The target is a WYL domain containing protein from an uncultured Caudovirales phage.

Target sequence: MNPIQLTKNEDNTYTVTYFGKEVGHICKIRYLQTRDRGFRVMSVHGEIAYARNLELAQSVLMGMYH

Starting antibody Fv, with its heavy (H:) and light (L:) chains each numbered sequentially: VH: QVQLKESGPGLVAPSQSLSITCTVSGFSLTSYDVHWVRQPPGKGLEWLGVISKSGETAYNSALMSRLSINRDNSKSQVFLKLNSLQTDDTAIYYCARARKPPTWTFEYWGQGTLVTVSA VL: DIQMTQSPASLSASVGETVTITCRASENIDDDLAWYQHKQGKSPQLLVYNADFLAEGVPSRFSGSGSGTQFSLKINSLQPEDFGSYYCQHDYVEPLTFGGGTKLEIK

Predicted starting complex, target first:
Amino acid sequence: MNPIQLTKNEDNTYTVTYFGKEVGHICKIRYLQTRDRGFRVMSVHGEIAYARNLELAQSVLMGMYH
Amino acid sequence: QVQLKESGPGLVAPSQSLSITCTVSGFSLTSYDVHWVRQPPGKGLEWLGVISKSGETAYNSALMSRLSINRDNSKSQVFLKLNSLQTDDTAIYYCARARKPPTWTFEYWGQGTLVTVSA
Amino acid sequence: DIQMTQSPASLSASVGETVTITCRASENIDDDLAWYQHKQGKSPQLLVYNADFLAEGVPSRFSGSGSGTQFSLKINSLQPEDFGSYYCQHDYVEPLTFGGGTKLEIK
């Protein structure tokens, strides 16, 4: 079983848990002029980072959590 | 609550310009993105472009040389302009409000306005 | 541009049947996929957003699934009011594109 789980929320965010414990949130970002998609990552401790795709966003969040 | 209504010219000649006004109510143009979508007779839906809550625009690349989207926030209006009309620009034109940014799924639609391009 | 390929283009089914409509994206769009119902003479109506969230007021017999490049809309226990056209649409990056549509006719 994957210890990292994403739960999609109706407000277009993801709640991320690690072994059932919330570690942070991921939300989608859109950059119109560059035709680009990104993600803003926020740990439960308030740290903020950015990633280009959802897989990387999870990795970045886990790095900040630990 | 949330409403959008398109007002357009009905019949327009080829080579002329199309102007359509979308009047909105129940939300602020500075809080949500507004899109334009059209449907030619007997065909599917085609995205035309967007004006974001911050006023930034993006357009379908197939139309971007002829298309502009503008707004007047104080009048709650969004404007579509399409230049150099051809008969295949005949379509029902819709404006639609997206869900909460940055999501661009179209939660509310206007009733649509038919524009016929014919000599 | 990301192309959305919808199948079938048309289908006929009886009231009470279950049908599935599919949509394939030409590249990964994560879960950024919506489904619309469009009946002749009316505005499109959002059914599903973010691949599998049901829009407000949409009957529970509708469901969406999929991620990445493969997506489905399932309609259980078809009702007479379900006839019309169905479109998928991605909102991953601009330009937004729609699938070609599926015309659902009730026998």
């Amino acid at each position: 079983m994957n210890p990292i789980q994403l739960t999609k929320n109706e407000d277009n965010t993801y709640t991320v848990t690690y072994f059932g414990k919330e570690v942070g949130h991921i939300c989608k970002i859109r950059y119109l002029q560059t035709r680009d998609r990104g993600f803003r990552v926020m740990s439960v401790h308030g740290e903020i980072a950015y990633a280009r795709n959802l897989e990387l966003a999870q990795s970045v969040l886990m790095g900040m959590y630990h | 609550q949330v409403q959008l209504k398109e007002s357009g010219p009905g019949l327009v000649a080829p080579s002329q310009s199309l102007s359509i006004t979308c009047t909105v109510s129940g939300f602020s143009l500075t809080s949500y993105d507004v899109h334009w979508v059209r449907q030619p007779p007997g065909k599917g839906l085609e995205w035309l472009g967007v004006i974001s809550k911050s006023g930034e625009t993006a357009y379908n690349s197939a139309l971007m040389s002829r298309l502009s989207i503008n707004r007047d926030n104080s009048k709650s209006q969004v404007f579509l302009k399409l230049n150099s009309l051809q008969t295949d620009d005949t379509a029902i034109y819709y404006c639609a409000r997206a869900r909460k940014p940055p999501t661009w799924t179209f939660e509310y639609w206007g009733q649509g306005t038919l524009v016929t391009v014919s000599a | 541009d990301i192309q959305m390929t919808q199948s079938p283009a048309s289908l006929s089914a009886s009231v009470g049947e279950t049908v599935t409509i599919t949509c394939r994206a030409s590249e990964n769009i994560d879960d950024d996929l919506a489904w619309y119902q469009h009946k002749q003479g009316k505005s499109p109506q959002l059914l599903v957003y973010n691949a599998d969230f049901l829009a407000e007021g949409v009957p529970s017999r509708f469901s969406g699934s999929g991620s990445g490049t493969q997506f489905s809309l399932k309609i259980n226990s078809l009702q007479p009011e379900d006839f019309g056209s169905y479109y998928c649409q991605h909102d991953y990056v601009e330009p937004l594109t729609f699938g070609g549509g599926t015309k659902l006719e009730i026998k």

All structures and binding outcomes here are computed predictions, and none comes from an assay.

## Mutant 1

What happens when CDR-L3 takes L:Asp91 to Trp, L:Tyr92 to Trp and L:Pro95 to Asp?

Prediction: The modelled interaction gets much weaker. In the parent, here the starting design, L:Asp91 forms a salt bridge with target Arg30, L:Tyr92 packs against target Arg37, and L:Pro95 only grazes the target. The mutant has no reliable pose, but losing an acid beside an arginine is a plausible cost.

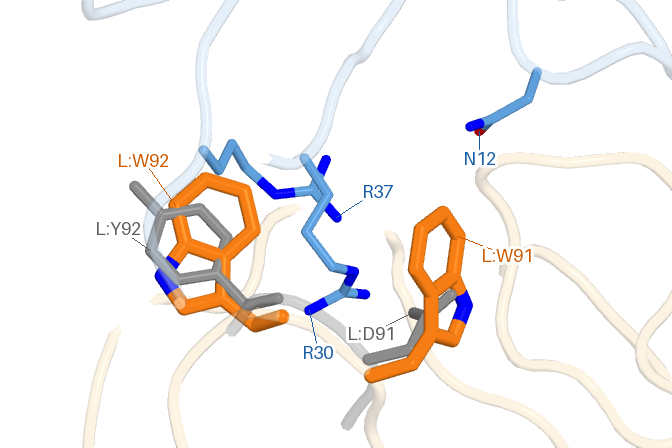
L:Asp91 to Trp and L:Tyr92 to Trp near target Asn12, Arg30 and Arg37, with old side chains gray, new ones orange and target residues blue. Throughout, dashed lines are the polar contacts of just the one model drawn; a bond that most other predictions lack is treated as absent in the text.

## Mutant 2

How does the parent respond to L:Asp30 to Asn and L:Asp32 to Gly in CDR-L1, with L:Phe53 to Trp in CDR-L2?

Prediction: This mutant ranks far lower, and its placement is uncertain. Glycine cannot replace the salt bridges from L:Asp32 to target Lys28 and Arg37. L:Asp30 makes little contact, but L:Phe53 rests on target Lys8, Asn9 and Glu10, so a larger ring may also contribute.

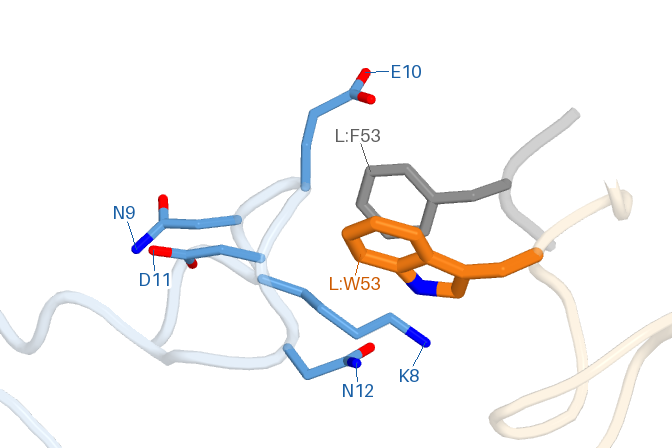
L:Phe53 to Trp beside target residues Lys8 through Asn12.

## Mutant 3

What does the framework mutation L:Tyr49 to Glu do alone?

Prediction: It makes a poorer predicted binder. The tyrosine just reaches target Glu10. No dependable pose emerges for the mutant, though repulsion between neighboring acids is a reasonable inference.

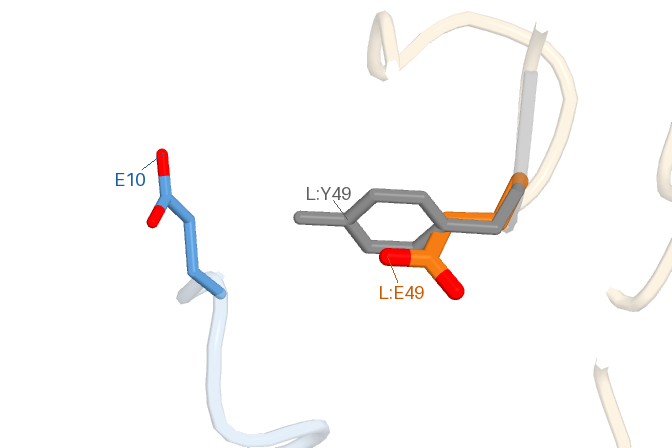
L:Tyr49 to Glu near target Glu10, with the mutant laid onto the parent's pose.

## Mutant 4

What follows from L:Asp30 to Tyr in CDR-L1 and L:Glu94 to Tyr in CDR-L3?

Prediction: The mutant ranks lower. In the parent, L:Asp30 brushes target Phe39, while L:Glu94 packs against target Arg35 and makes a backbone hydrogen bond with it. The rings may be too bulky, but without a trustworthy pose the cause stays open.

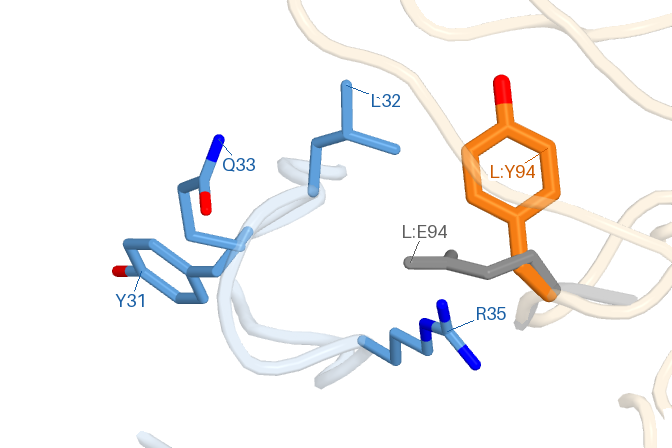
L:Glu94 to Tyr near target Tyr31, Leu32, Gln33 and Arg35.

## Mutant 5

Where do H:Pro102 to Glu in CDR-H3 and L:Val93 to Asn in CDR-L3 leave the design?

Prediction: It ranks about level with the parent, which is kept. H:Pro102 packs on target Lys28 and L:Val93 on target Arg35 and Asp36, whereas their replacements hardly engage. Heavy-chain contacts with target Leu32 and Gln33 also disappear. A new salt bridge from L:Glu94 to target Arg35 may offset these losses.

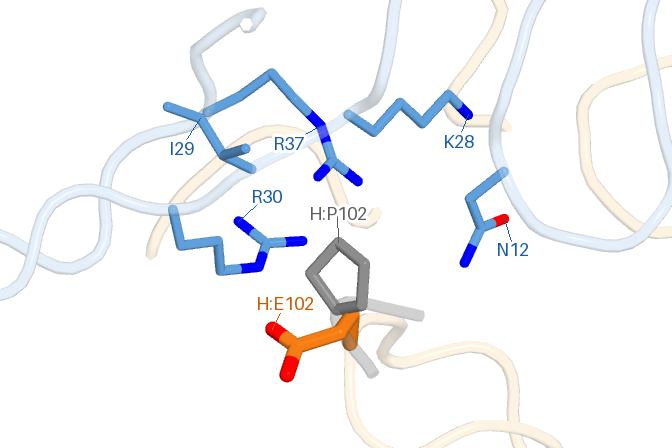
H:Pro102 to Glu among target Asn12, Lys28, Ile29, Arg30 and Arg37.

## Mutant 6

What is the effect of L:Asp32 to Val in CDR-L1 with L:Asp52 to Glu in CDR-L2?

Prediction: The modelled interaction weakens sharply, leaving no convincing pose. Valine cannot pair with target Lys28 and Arg37 as L:Asp32 does. Glutamate keeps the charge that L:Asp52 offers target Lys8, but lengthens its reach. The lost charge seems the likelier cause, although the pair is not separated.

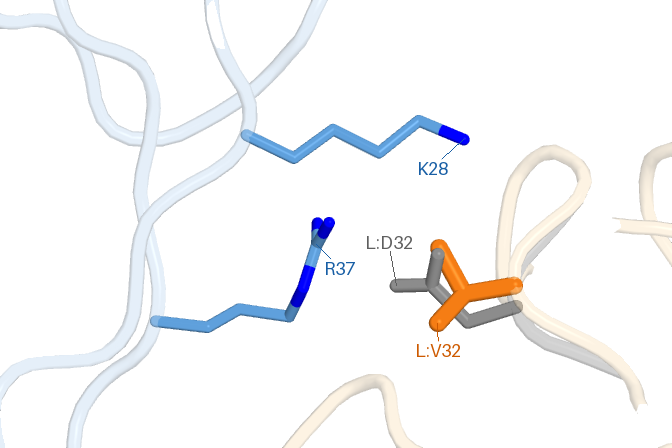
L:Asp32 to Val beside target Lys28 and Arg37.

## Mutant 7

How do H:Lys100 to Tyr in CDR-H3 and L:Asp91 to Glu in CDR-L3 fare?

Prediction: They give a poorer predicted binder, with no settled pose. H:Lys100 has no lasting target contact, while L:Asp91 pairs with target Arg30. That salt bridge may need the shorter acid, or the tyrosine may disturb its own loop.

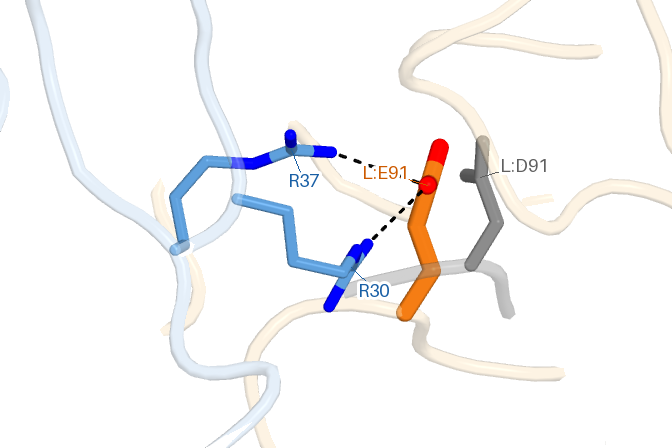
L:Asp91 to Glu beside target Arg30 and Arg37.

## Mutant 8

What comes of H:Arg99 to His and H:Thr103 to Tyr in CDR-H3, together with L:Phe53 to Trp?

Prediction: The combination ranks lower and cannot be placed reliably. In the parent, H:Arg99 hydrogen-bonds to the backbone of target Glu10, H:Thr103 hydrogen-bonds to target Asn12, and L:Phe53 packs nearby. Several new rings may fit this polar patch badly, but none can be singled out.

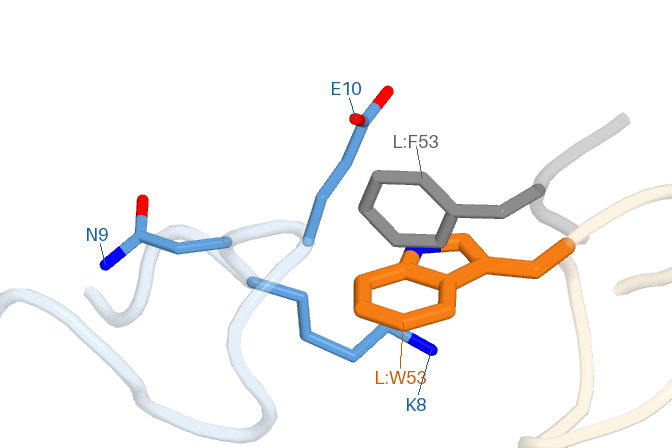
L:Phe53 to Trp against target Lys8, Asn9 and Glu10.

## Mutant 9

What do H:Ala58 to Trp in CDR-H2 and L:Asp31 to Leu in CDR-L1 do together?

Prediction: The modelled interaction gets weaker, and the pose is unresolved. H:Ala58 merely skims target Leu32. L:Asp31, however, forms salt bridges with target Lys8 and Lys28 and a hydrogen bond with target Tyr14. Leucine can supply none of these, making it the more plausible cause.

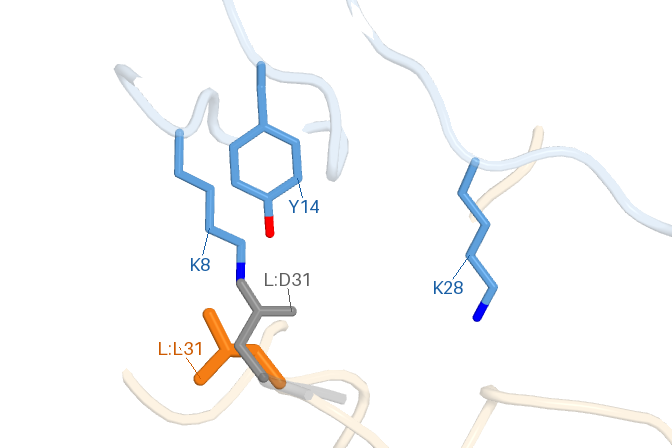
L:Asp31 to Leu among target Lys8, Tyr14 and Lys28.

## Mutant 10

How does the design take H:Pro101 to Gly in CDR-H3 and L:Glu94 to Pro in CDR-L3?

Prediction: It ranks higher, and both mutations pass into the new parent. H:Gly101, like the proline, has no steady target contact. L:Pro94 keeps the packing and backbone hydrogen bond with target Arg35, so these need no acid. L:Val93 gains packing on target Arg37, while backbone hydrogen bonds to target Gln33 and Arg30 are lost from H:Thr57 and L:Tyr92, respectively. The contacts do not clearly explain the gain, which may reflect loop shape.

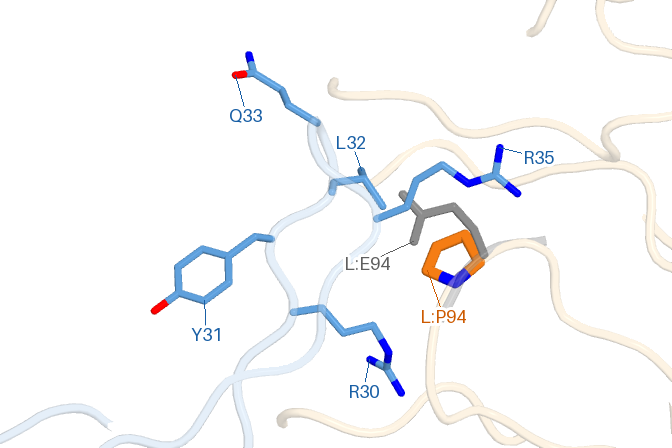
L:Glu94 to Pro near target Arg30, Tyr31, Leu32, Gln33 and Arg35.

## Mutant 11

What does L:Val93 to Arg change in CDR-L3?

Prediction: The mutant is a better predicted binder and becomes the parent. Valine packs on target Arg35, Asp36 and Arg37, and arginine retains the contacts with Asp36 and Arg37. A positive charge near Asp36 might help, but no salt bridge appears, so the reason is uncertain.

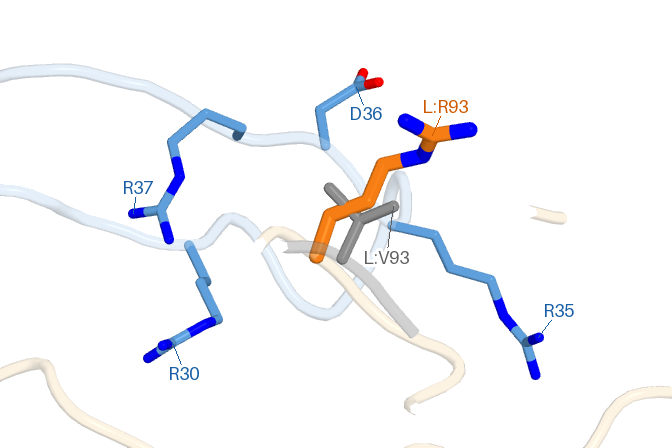
L:Val93 to Arg near target Arg30, Arg35, Asp36 and Arg37.

## Mutant 12

Next door, what results from L:Tyr92 to Gln?

Prediction: The modelled interaction weakens. Tyrosine packs on target Arg37 and makes a backbone hydrogen bond with it, while glutamine scarcely meets it. L:Asp91 also loses its salt bridge to target Arg30, and L:Asp32 its packing on target Lys28. The tyrosine probably helps seat the neighboring acids.

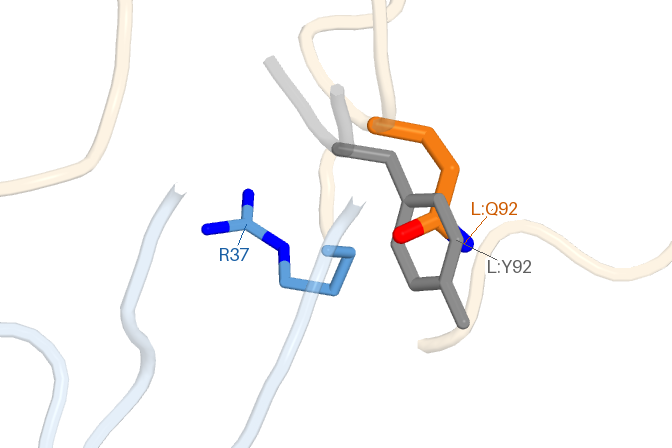
L:Tyr92 to Gln beside target Arg37.

## Mutant 13

What happens with L:Tyr49 to Arg in the framework and L:Ala51 to Gln in CDR-L2?

Prediction: The modelled interaction gets stronger, and both mutations are carried forward. The old residues only graze the target. Now L:Arg49 forms a salt bridge with target Glu10 and hydrogen-bonds to its backbone, while L:Gln51 hydrogen-bonds to target Lys8. Either may contribute, and a benefit from arginine would fit the setback with glutamate at that position.

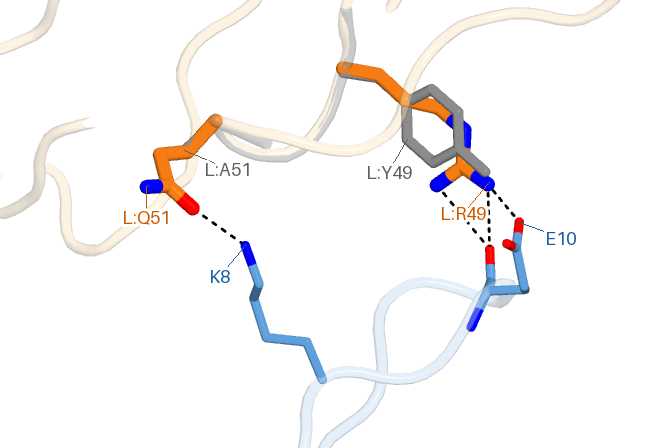
L:Tyr49 to Arg and L:Ala51 to Gln with target Lys8 and Glu10.

## Mutant 14

Where does a mutant with L:Asp31 to Gly and L:Pro95 to Arg rank?

Prediction: It ranks far below the parent and lacks a reliable pose. Glycine removes the acid that bonds with target Tyr14 and Lys28, echoing the leucine tried there. Replacing L:Pro95 could also reshape CDR-L3 or bring a positive charge close to target Arg35.

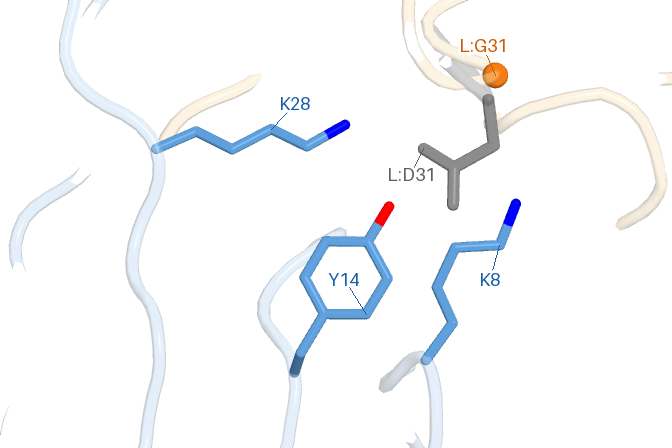
L:Asp31 to Gly near target Lys8, Tyr14 and Lys28.

## Mutant 15

What do H:Ala58 to Trp, L:Asn50 to Gln in CDR-L2 and L:Pro94 to Gly do as a set?

Prediction: They make a better predicted binder, which becomes the parent. The pose shifts, and H:Trp58 packs on target Arg35. L:Gln50 keeps the asparagine's hydrogen bonds to target Lys8 and Asn12 and adds one to target Lys28. L:Gly94 trades packing on Arg35 for a backbone hydrogen bond with target Asp36.

Elsewhere, H:Trp104 moves from target Leu32 to Arg35, H:Pro102 gains contacts with target Ile29 and Arg37, and H:Tyr59 and H:Ser61 lose hydrogen bonds to Arg35. No single mutation can take the credit, but the tryptophan's presence here suggests that L:Leu31 was the liability in mutant 9.

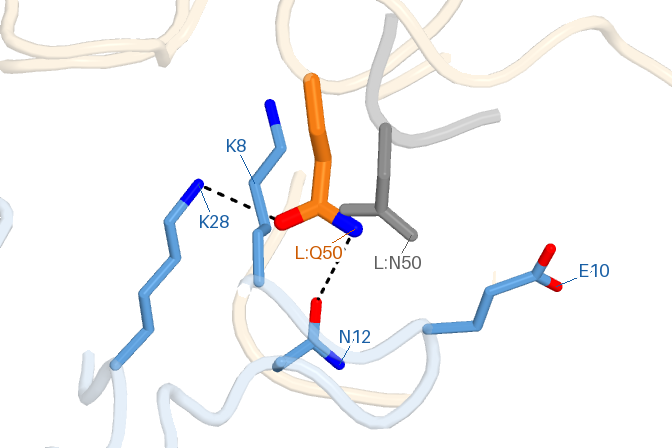
L:Asn50 to Gln among target Lys8, Glu10, Asn12 and Lys28.

## Mutant 16

What is the outcome of L:Asp32 to Glu with L:Arg49 to Ser?

Prediction: The modelled interaction becomes much weaker, so the parent stays. L:Glu32 preserves the salt bridges to target Lys28 and Arg37, but L:Ser49 loses the one to target Glu10, and L:Asp30 no longer packs on target Phe39. The missing arginine is the clearest suspect, though the longer acid may also displace CDR-L1.

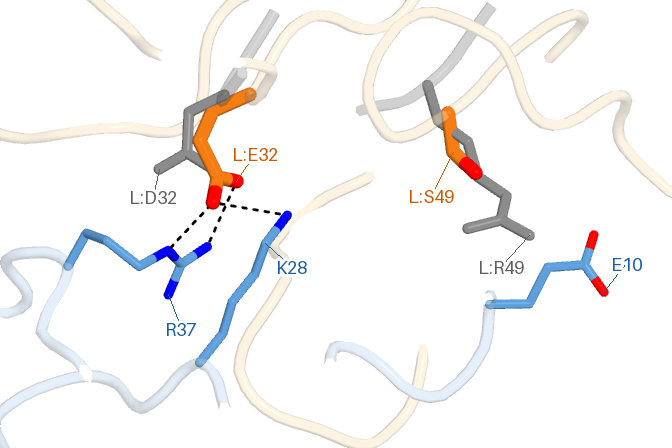
L:Asp32 to Glu and L:Arg49 to Ser with target Glu10, Lys28 and Arg37.

## The resulting design

Mutant 15 is the best overall, ranking far above the start with a confidently predicted interface. It carries H:Ala58 to Trp, H:Pro101 to Gly, L:Tyr49 to Arg, L:Asn50 to Gln, L:Ala51 to Gln, L:Val93 to Arg and L:Glu94 to Gly.

Final sequence: VH: QVQLKESGPGLVAPSQSLSITCTVSGFSLTSYDVHWVRQPPGKGLEWLGVISKSGETWYNSALMSRLSINRDNSKSQVFLKLNSLQTDDTAIYYCARARKGPTWTFEYWGQGTLVTVSA VL: DIQMTQSPASLSASVGETVTITCRASENIDDDLAWYQHKQGKSPQLLVRQQDFLAEGVPSRFSGSGSGTQFSLKINSLQPEDFGSYYCQHDYRGPLTFGGGTKLEIK

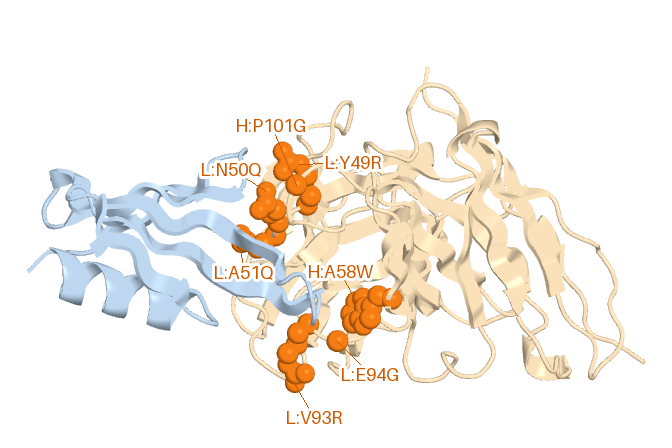
The whole final complex, with the target pale blue, the binder pale orange and side chains that differ from the start as orange spheres.

## What this target wants

The predictions favor aspartates at L:31, L:32, L:52 and L:91, facing the target's basic Lys8, Lys28, Arg30 and Arg37. They also favor arginine near the target's acids, at L:49 for Glu10 and L:93 for Asp36. Glutamines at L:50 and L:51 supply hydrogen bonds around target Lys8.

Ring side chains provide the modelled packing: L:Tyr92 on target Arg37, L:Phe53 on target Lys8 through Glu10, H:Pro102 on target Lys28 and Ile29, and H:Trp58 and H:Trp104 on target Arg35. Glycine suits H:101 and L:94 in the combinations tried.

The predictions most directly disfavor glutamate at L:49 and glutamine at L:92. Removing or lengthening those aspartates, enlarging L:Phe53 and replacing L:Pro95 also look best avoided, although each was tried only alongside other mutations.